# Nanobody swaps against the EAF3 MRG domain

A tryptophan on a helix marked one side of the binding site, with two aromatic side chains of the starting nanobody against it. The target was the MRG domain of chromatin modification-related protein EAF3 from Cryptococcus neoformans var. neoformans serotype D.

Target sequence: KRPEVKIVIPDVLKLVLVDDWENVTKNNQLVALPRKPNVRELLEEYRQYASASKKQERSDRATALLSEIISGITLYFDKALGNNLLYRFERAQYVEQKRQNPEKPMSEIYGAEHLLRLFVNFGPFIAYTNIDTESLNILRDYINDIMQWMIKEQKRLFMKEYEETTTHYQNLSR

Starting nanobody: DVQLVESGGGLVQPGGSLRLSCAASGFTFSFYPMSWFRQAPGKEREFIGAILGLGGITYYADSEKGRFTISRDNSKNTLYLQMNSLRPEDTAVYYCAAALQFGGADPEDMDYWGQGTLVTVSS

Predicted starting complex, target first:
């Protein structure tokens, strides 16, 4: 009943993930928040890109399915960010964002860096949803396509240099 | 019901090699990153490296760069640590660990630990 989901992480994005880990866990650096684009914004950009691509299925059904996939990813991102997508060093930054912006979903604060963490942490994502095998395969295919698009837009979507943190922040985060 | 059981420790001469295994049960192994730590006598647990469940992405402590290789076999629920060019300073109890969330290099990030396996590097 639980098929193995095969997600192929492109080598370029593997390097991004290693750099992300090093920046946050070794180098006391953080992404600046809120990110531009944030997750909600970049997923909408992808939706427009996918609608215009040469894999053109211009039916109302195909459009509705893409929108459902984007909405599902966004919803799960909002629920997963605080519990599943943060390194320990990031907790204080997250807490401050929640304090300052209690009504804002995480998809309006965080960006591509944390979205990529969702994609590589796909197992808990699957367990959260009550999804049949066909829908899971479709979701997987869209996630792979989103990652390819993120590579094409890499310079714009990913922060080039993470920000140094103060000694005060570092002491709060020990 | 989660169990992590390390094996493969023992006595080895300087310059030698050793491969440690960690058998995991009680959770969906492929979902989660796995880590290796070690603890030399009188010292704190020290991060060696980690490997994500998907994609074979590995992270290593700077001190272990190039000598140690982490791998996993999700079909056997087993984590591996290949150690080469061993030195007396590598003498320690080696632990595997799992984090159910994104874990960094701190022992406090880990949710489950194995019992450890002793590696002694001595003439």
């Amino acid at each position: 009943k639980r098929p193995e989901v095969k997600i192929v992480i492109p080598d370029v994005l593997k390097l991004v993930l290693v750099d992300d880990w090093e920046n946050v866990t070794k180098n006391n650096q953080l992404v600046a928040l809120p990110r531009k684009p944030n997750v909600r914004e970049l997923l909408e950009e992808y939706r427009q890109y996918a609608s215009a691509s040469k894999k053109q299925e211009r039916s109302d059904r195909a459009t509705a399915l893409l929108s459902e996939i984007i909405s599902g990813i966004t919803l799960y991102f909002d629920k997963a960010l605080g519990n599943n997508l943060l390194y320990r060093f990031e907790r204080a930054q997250y807490v401050e964002q929640k304090r300052q912006n209690p009504e804002k979903p995480m998809s309006e604060i965080y960006g591509a860096e944390h979205l990529l963490r969702l994609f590589v942490n796909f197992g808990p994502f699957i367990a959260y949803t009550n999804i049949d095998t066909e829908s899971l395969n479709i979701l997987r295919d869209y996630i792979n396509d989103i990652m390819q698009w993120m590579i094409k837009e890499q310079k714009r979507l990913f922060m080039k240099e993470y920000e140094e943190t103060t000694t005060h922040y570092q002491n709060l985060s020990r | 019901d989660v169990q992590l059981v390390e094996s493969g420790g023992g006595l080895v001469q300087p310059g030698g090699s050793l491969r440690l295994s960690c058998a995991a049960s009680g959770f969906t192994f492929s979902f989660y990153p796995m880590s290796w730590f070690r603890q030399a006598p009188g010292k704190e647990r020290e991060f060696i490296g980690a490997i994500l469940g998907l994609g074979g992405i590995t992270y290593y402590a700077d001190s272990e760069k190039g000598r140690f290789t982490i791998s996993r076999d999700n079909s056997k629920n087993t984590l591996y640590l290949q150690m080469n060019s061993l030195r007396p300073e590598d003498t320690a109890v080696y632990y595997c660990a799992a984090a159910l969330q994104f874990g960094g290099a701190d022992p406090e990030d880990m949710d489950y630990w194995g019992q450890g396996t002793l590696v002694t590097v001595s003439s």

All structures and binding effects were computed, and none was tested experimentally. Numbering is sequential along each chain and follows no antibody scheme. At each step, a script swapped binder residues in the parent, the best design so far.

## Step 1: L52->R, L100->D, Q101->P, A105->G

In CDR2, L52 rested on target V120. In CDR3, L100 grazed target N84, Q101 hydrogen-bonded to the target's N83 backbone, and A105 had no stable contact.

Predicted binding after these swaps was far weaker, and no reliable pose emerged. Placing a charge against valine or losing the hydrogen bond may have contributed.

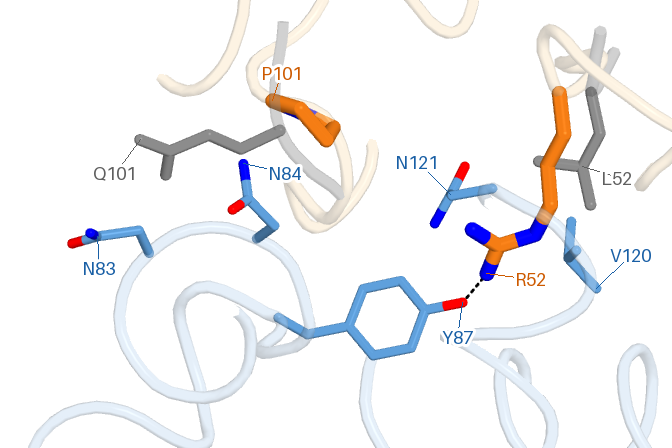
L52->R and Q101->P near target N83 and V120, with old side chains gray, new ones orange and target residues blue. Only one of the repeated predictions is pictured each time, with dashes for its possible hydrogen bonds; only those that persist from model to model count as bonds in the text.

## Step 2: F31->L, L54->I, G55->S, G103->N

F31 in CDR1 lay against target G123 and P124. The others made glancing contacts: L54 with target V120 and F122, G55 with target I9 and K14, and G103 with target W21 and Y87.

For modeled binding, the set was strongly detrimental. The binder's placement was too uncertain to reveal a cause.

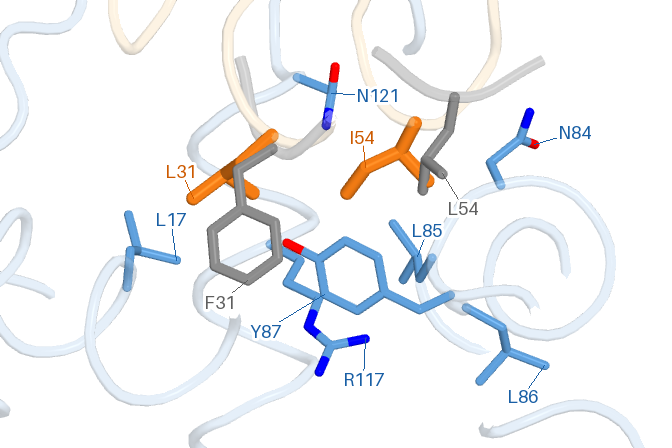
L54->I and F31->L, with the old binder overlaid on the new pose and target L85, Y87 and R117 drawn.

## Step 3: G55->E, Q101->N, F102->I

F102 in CDR3 nestled among target L85, Y87, R117 and N121. Q101 bonded to the target's N83 backbone, and G55 brushed target I9 and K14.

Swapping these in left a stronger predicted binder, which became the parent. I102 kept the phenylalanine's partners except target N121, while N101 and E55 touched only lightly. Binder F31 reached target A127, and binder D106 gained a salt bridge to target R88. The smaller isoleucine may have let CDR3 settle better, though no swap was isolated.

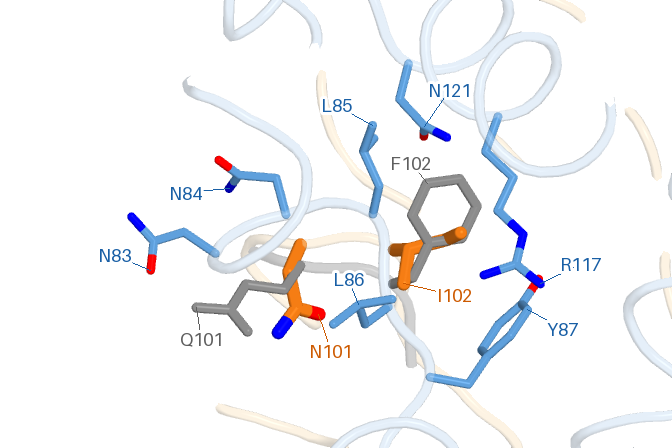
F102->I and Q101->N beside target N83, L85, Y87 and R117.

## Step 4: L54->S

In this parent, L54 of CDR2 had no lasting target contact.

In the L54->S variant, predicted recognition improved over the parent, and the swap was carried forward. S54 skimmed target E4, binder I57 gained packing on target I9, and binder E108 lost packing on target R88. A small polar residue plausibly suited this charged edge better than an unburied leucine.

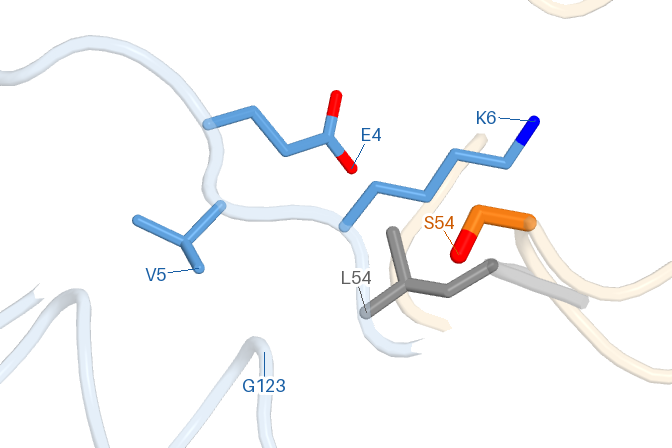
L54->S near target E4, V5 and K6.

## Step 5: S30->R, F31->L, A105->G

S30 in CDR1 hydrogen-bonded to target E4, and F31 covered target G123, P124 and A127. A105 grazed target W21 and T25.

Computed binding after the swaps was much weaker. R30 formed a salt bridge with target E4 but approached the like-charged target K1, and L31 did not reach target A127. The pose shifted, adding hydrogen bonds but separating binder Y32, L52 and D62 from target P124, V120 and K26, respectively. Those losses probably outweighed the gains.

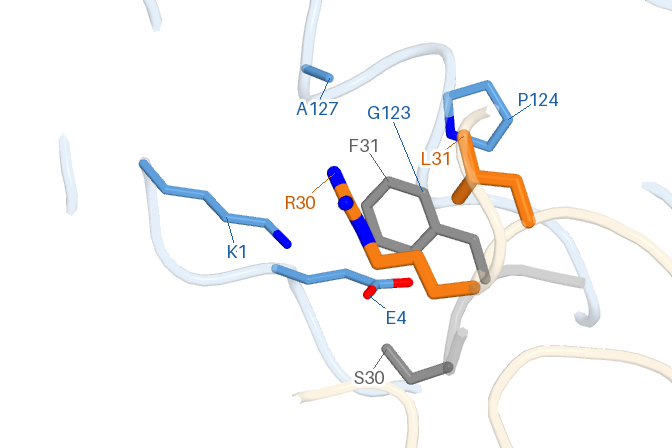
F31->L and S30->R with target K1, E4, P124 and A127.

## Step 6: S30->E, E55->S, L100->D, I102->F

S30 bonded to target E4, while E55 lay on target I9 and bonded to its backbone. L100 had no stable partner, and I102 sat against target L85, Y87 and R117.

The combination was predicted to be highly detrimental to binding. E30 faced the like charge of target E4, S55 lost the backbone bond, and binder F31 left target G123 and A127. Both D100 and F102 made backbone hydrogen bonds to target N84, apparently too little to offset the disturbed CDR1.

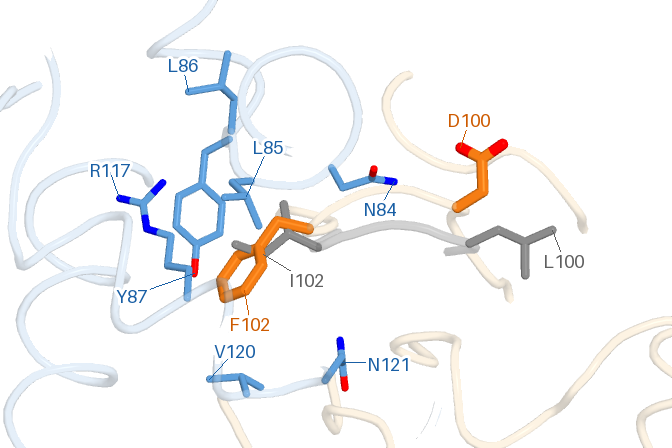
I102->F and L100->D with target N84, Y87 and R117.

## Step 7: S30->E, E55->G, L100->D, N101->H

S30 and E55 held their hydrogen bonds to target E4 and I9. L100 lacked a steady contact, and N101 lightly touched target N83 and N84.

These swaps left a far weaker predicted binder with no dependable pose. Repulsion between binder E30 and target E4 was one possible contributor.

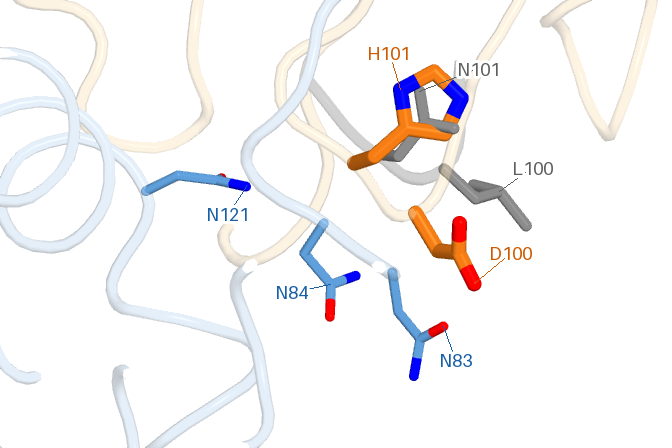
N101->H and L100->D near target N83, N84 and N121.

## Step 8: S30->K, Y59->I, N101->Q, G103->I

Y59 in CDR2 leaned on target V18 and the prominent tryptophan, W21. S30 bonded to target E4, N101 brushed target N83 and N84, and G103 skimmed target Y87.

Modeled recognition was much poorer than in the parent. The binder could not be placed confidently, so lost aromatic packing on target W21 remained a guess at the cause.

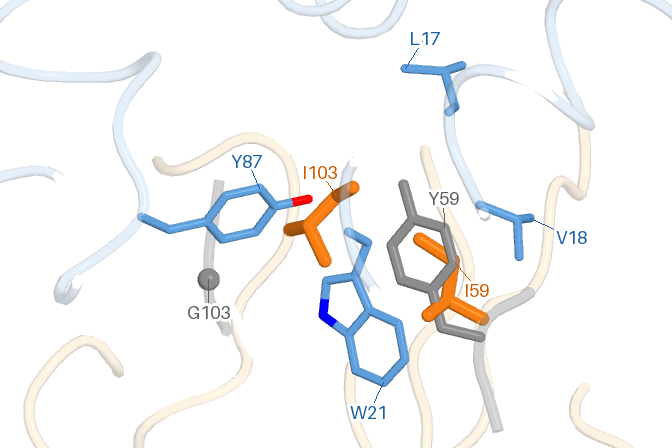
Y59->I and G103->I with target V18, W21 and Y87.

## Step 9: F31->I, I102->F, G104->S

F31 covered target G123, P124 and A127, and I102 met target L85, Y87 and R117. G104 grazed target W21 and Y87.

Binding after these swaps was predicted to be far weaker. In a shifted pose, I31 lay on target P124 and F125, F102 added packing and a backbone bond to target L86, and S104 had no steady partner. Binder Y32 and L52 lost target P124 and V120. The resemblance to step 5 suggested that F31 helped set the binder's orientation.

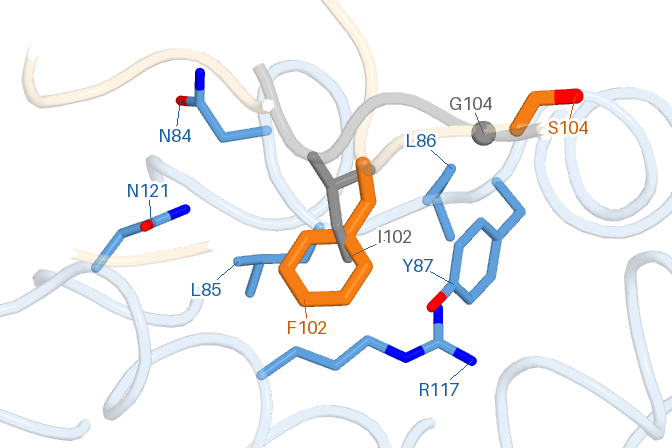
I102->F and G104->S beside target L85, L86, Y87 and R117.

## Step 10: L52->I

L52 in CDR2 rested on target V120.

For predicted binding, the swap was about neutral, and the parent stayed. I52 touched target V120 and N121. Binder I102 gained contacts with target N84 and L86, while binder Y32 left target P124. Either aliphatic isomer seemed to suit the valine.

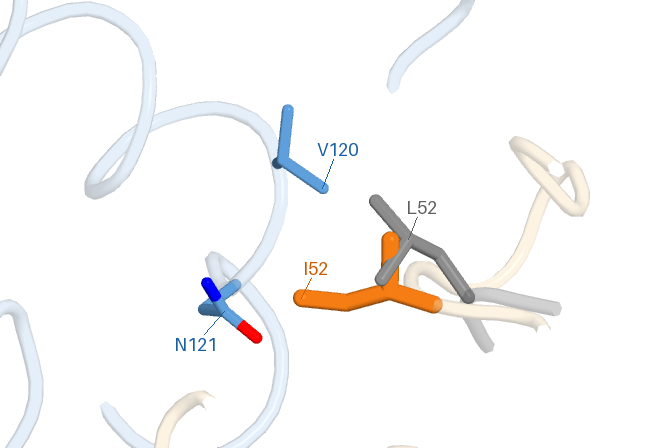
L52->I beside target V120 and N121.

## Step 11: P33->N, L52->I, G104->V, P107->E

P33 in CDR1 and P107 in CDR3 had no stable contacts. L52 lay on target V120, and G104 brushed target W21 and Y87.

The swaps left a slightly stronger predicted binder, which became the parent. N33 hydrogen-bonded to target N121, I52 kept target V120, and V104 and E107 found no steady partners. Binder F31 traded target P124 for R2 and I126, binder Y32 also left P124, and binder E55 reached target K6. The new hydrogen bond was a plausible but unisolated source of the gain.

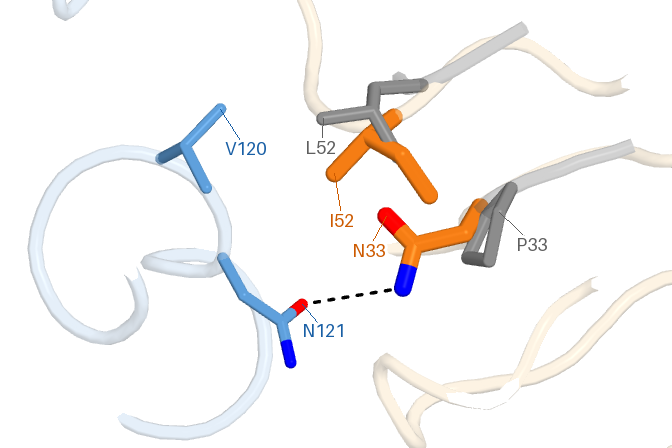
L52->I and P33->N with target V120 and N121.

## Step 12: A99->G

A99, near the start of CDR3, made no lasting target contact.

In the A99->G variant, computed recognition roughly equaled that of the parent, which was retained. G99 also had no partner. Binder S30, E55 and I57 lost contacts with target E4, K6 and I9, at no evident cost.

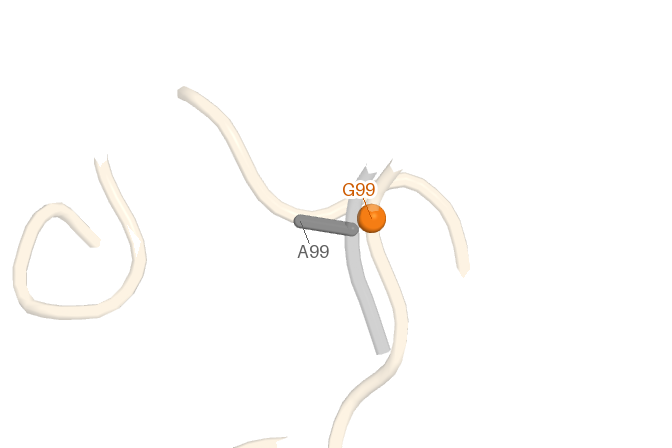
A99->G, with no target residue close enough to draw.

## Step 13: L100->D, N101->I, I102->F

L100 now rested on target P124 and made a backbone hydrogen bond to target N121. N101 touched target N84 and bonded to the N83 backbone. I102 contacted target L85, L86, Y87 and R117 and paired backbones with target N84.

Predicted binding after the swaps was weaker. D100 lost the proline contact and I101 the hydrogen bond, while F102 exchanged target L86 for V120 and N121. Binder E55 gained a salt bridge to target K14, but framework F47 left target W21. Reversing the hydrophobic and polar character of binder positions 100 and 101 may have mismatched this surface.

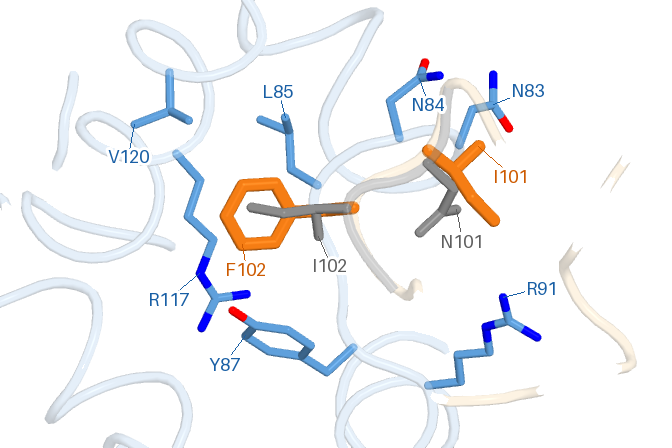
I102->F and N101->I among target N83, N84, Y87 and R117.

## Step 14: L100->I

L100 lay on target P124, with a backbone bond to target N121.

For modeled binding, the swap was essentially neutral and was not kept. I100 preserved both contacts, although binder packing on target R2, K6 and I9 lapsed. Either hydrophobic side chain apparently served.

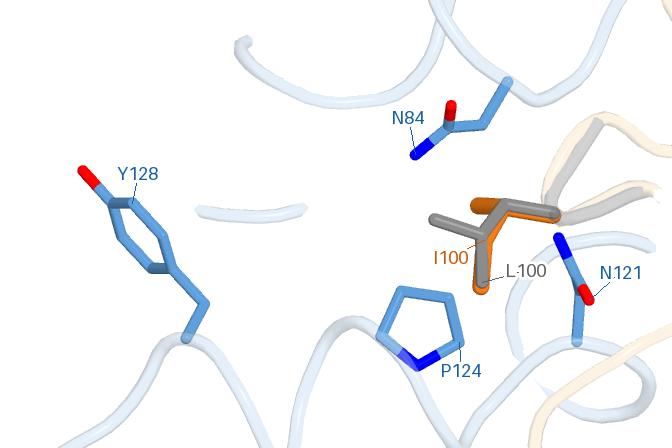
L100->I near target N121 and P124.

## The design with P33->N, L52->I, L54->S, G55->E, Q101->N, F102->I, G104->V and P107->E

The best design came from step 11 and also carried the swaps of steps 3 and 4. It was predicted to bind far better than the start, with a confidently modeled interface.

Final sequence: DVQLVESGGGLVQPGGSLRLSCAASGFTFSFYNMSWFRQAPGKEREFIGAIIGSEGITYYADSEKGRFTISRDNSKNTLYLQMNSLRPEDTAVYYCAAALNIGVADEEDMDYWGQGTLVTVSS

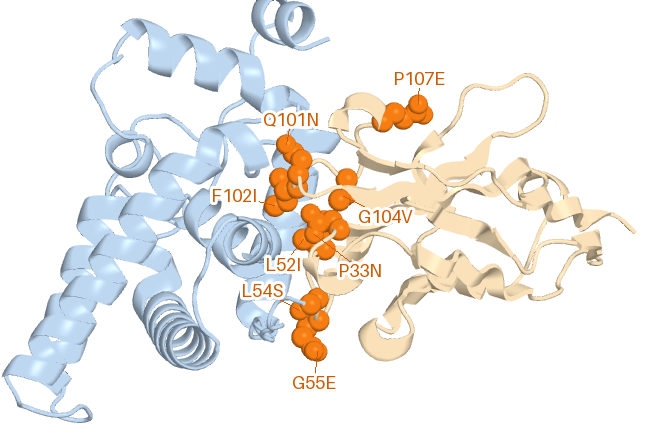
The final complex, with the target pale blue, the binder pale orange and side chains that differ from the start as orange spheres.

The predictions favored a spread of hydrophobic binder contacts: aromatic F31 on target G123, I126 and A127, aromatic F47 and Y59 on target W21, and I102 against target L85, L86, Y87 and R117. Leucine or isoleucine served at binder positions 52 and 100, facing target V120 and P124.

Around these, the favored design had neutral polar S30, N33 and N101 bonding to target E4, N121 and N83, and acidic E55, D62 and E108 pairing with target K6, K26 and R88. Serine at binder position 54 was the only swap predicted to help on its own.

The predictions disfavored binders with a charge at 30, an aliphatic residue at 31, aspartate at 100 or a return to phenylalanine at 102. Each came only alongside other swaps, so their individual costs remained uncertain.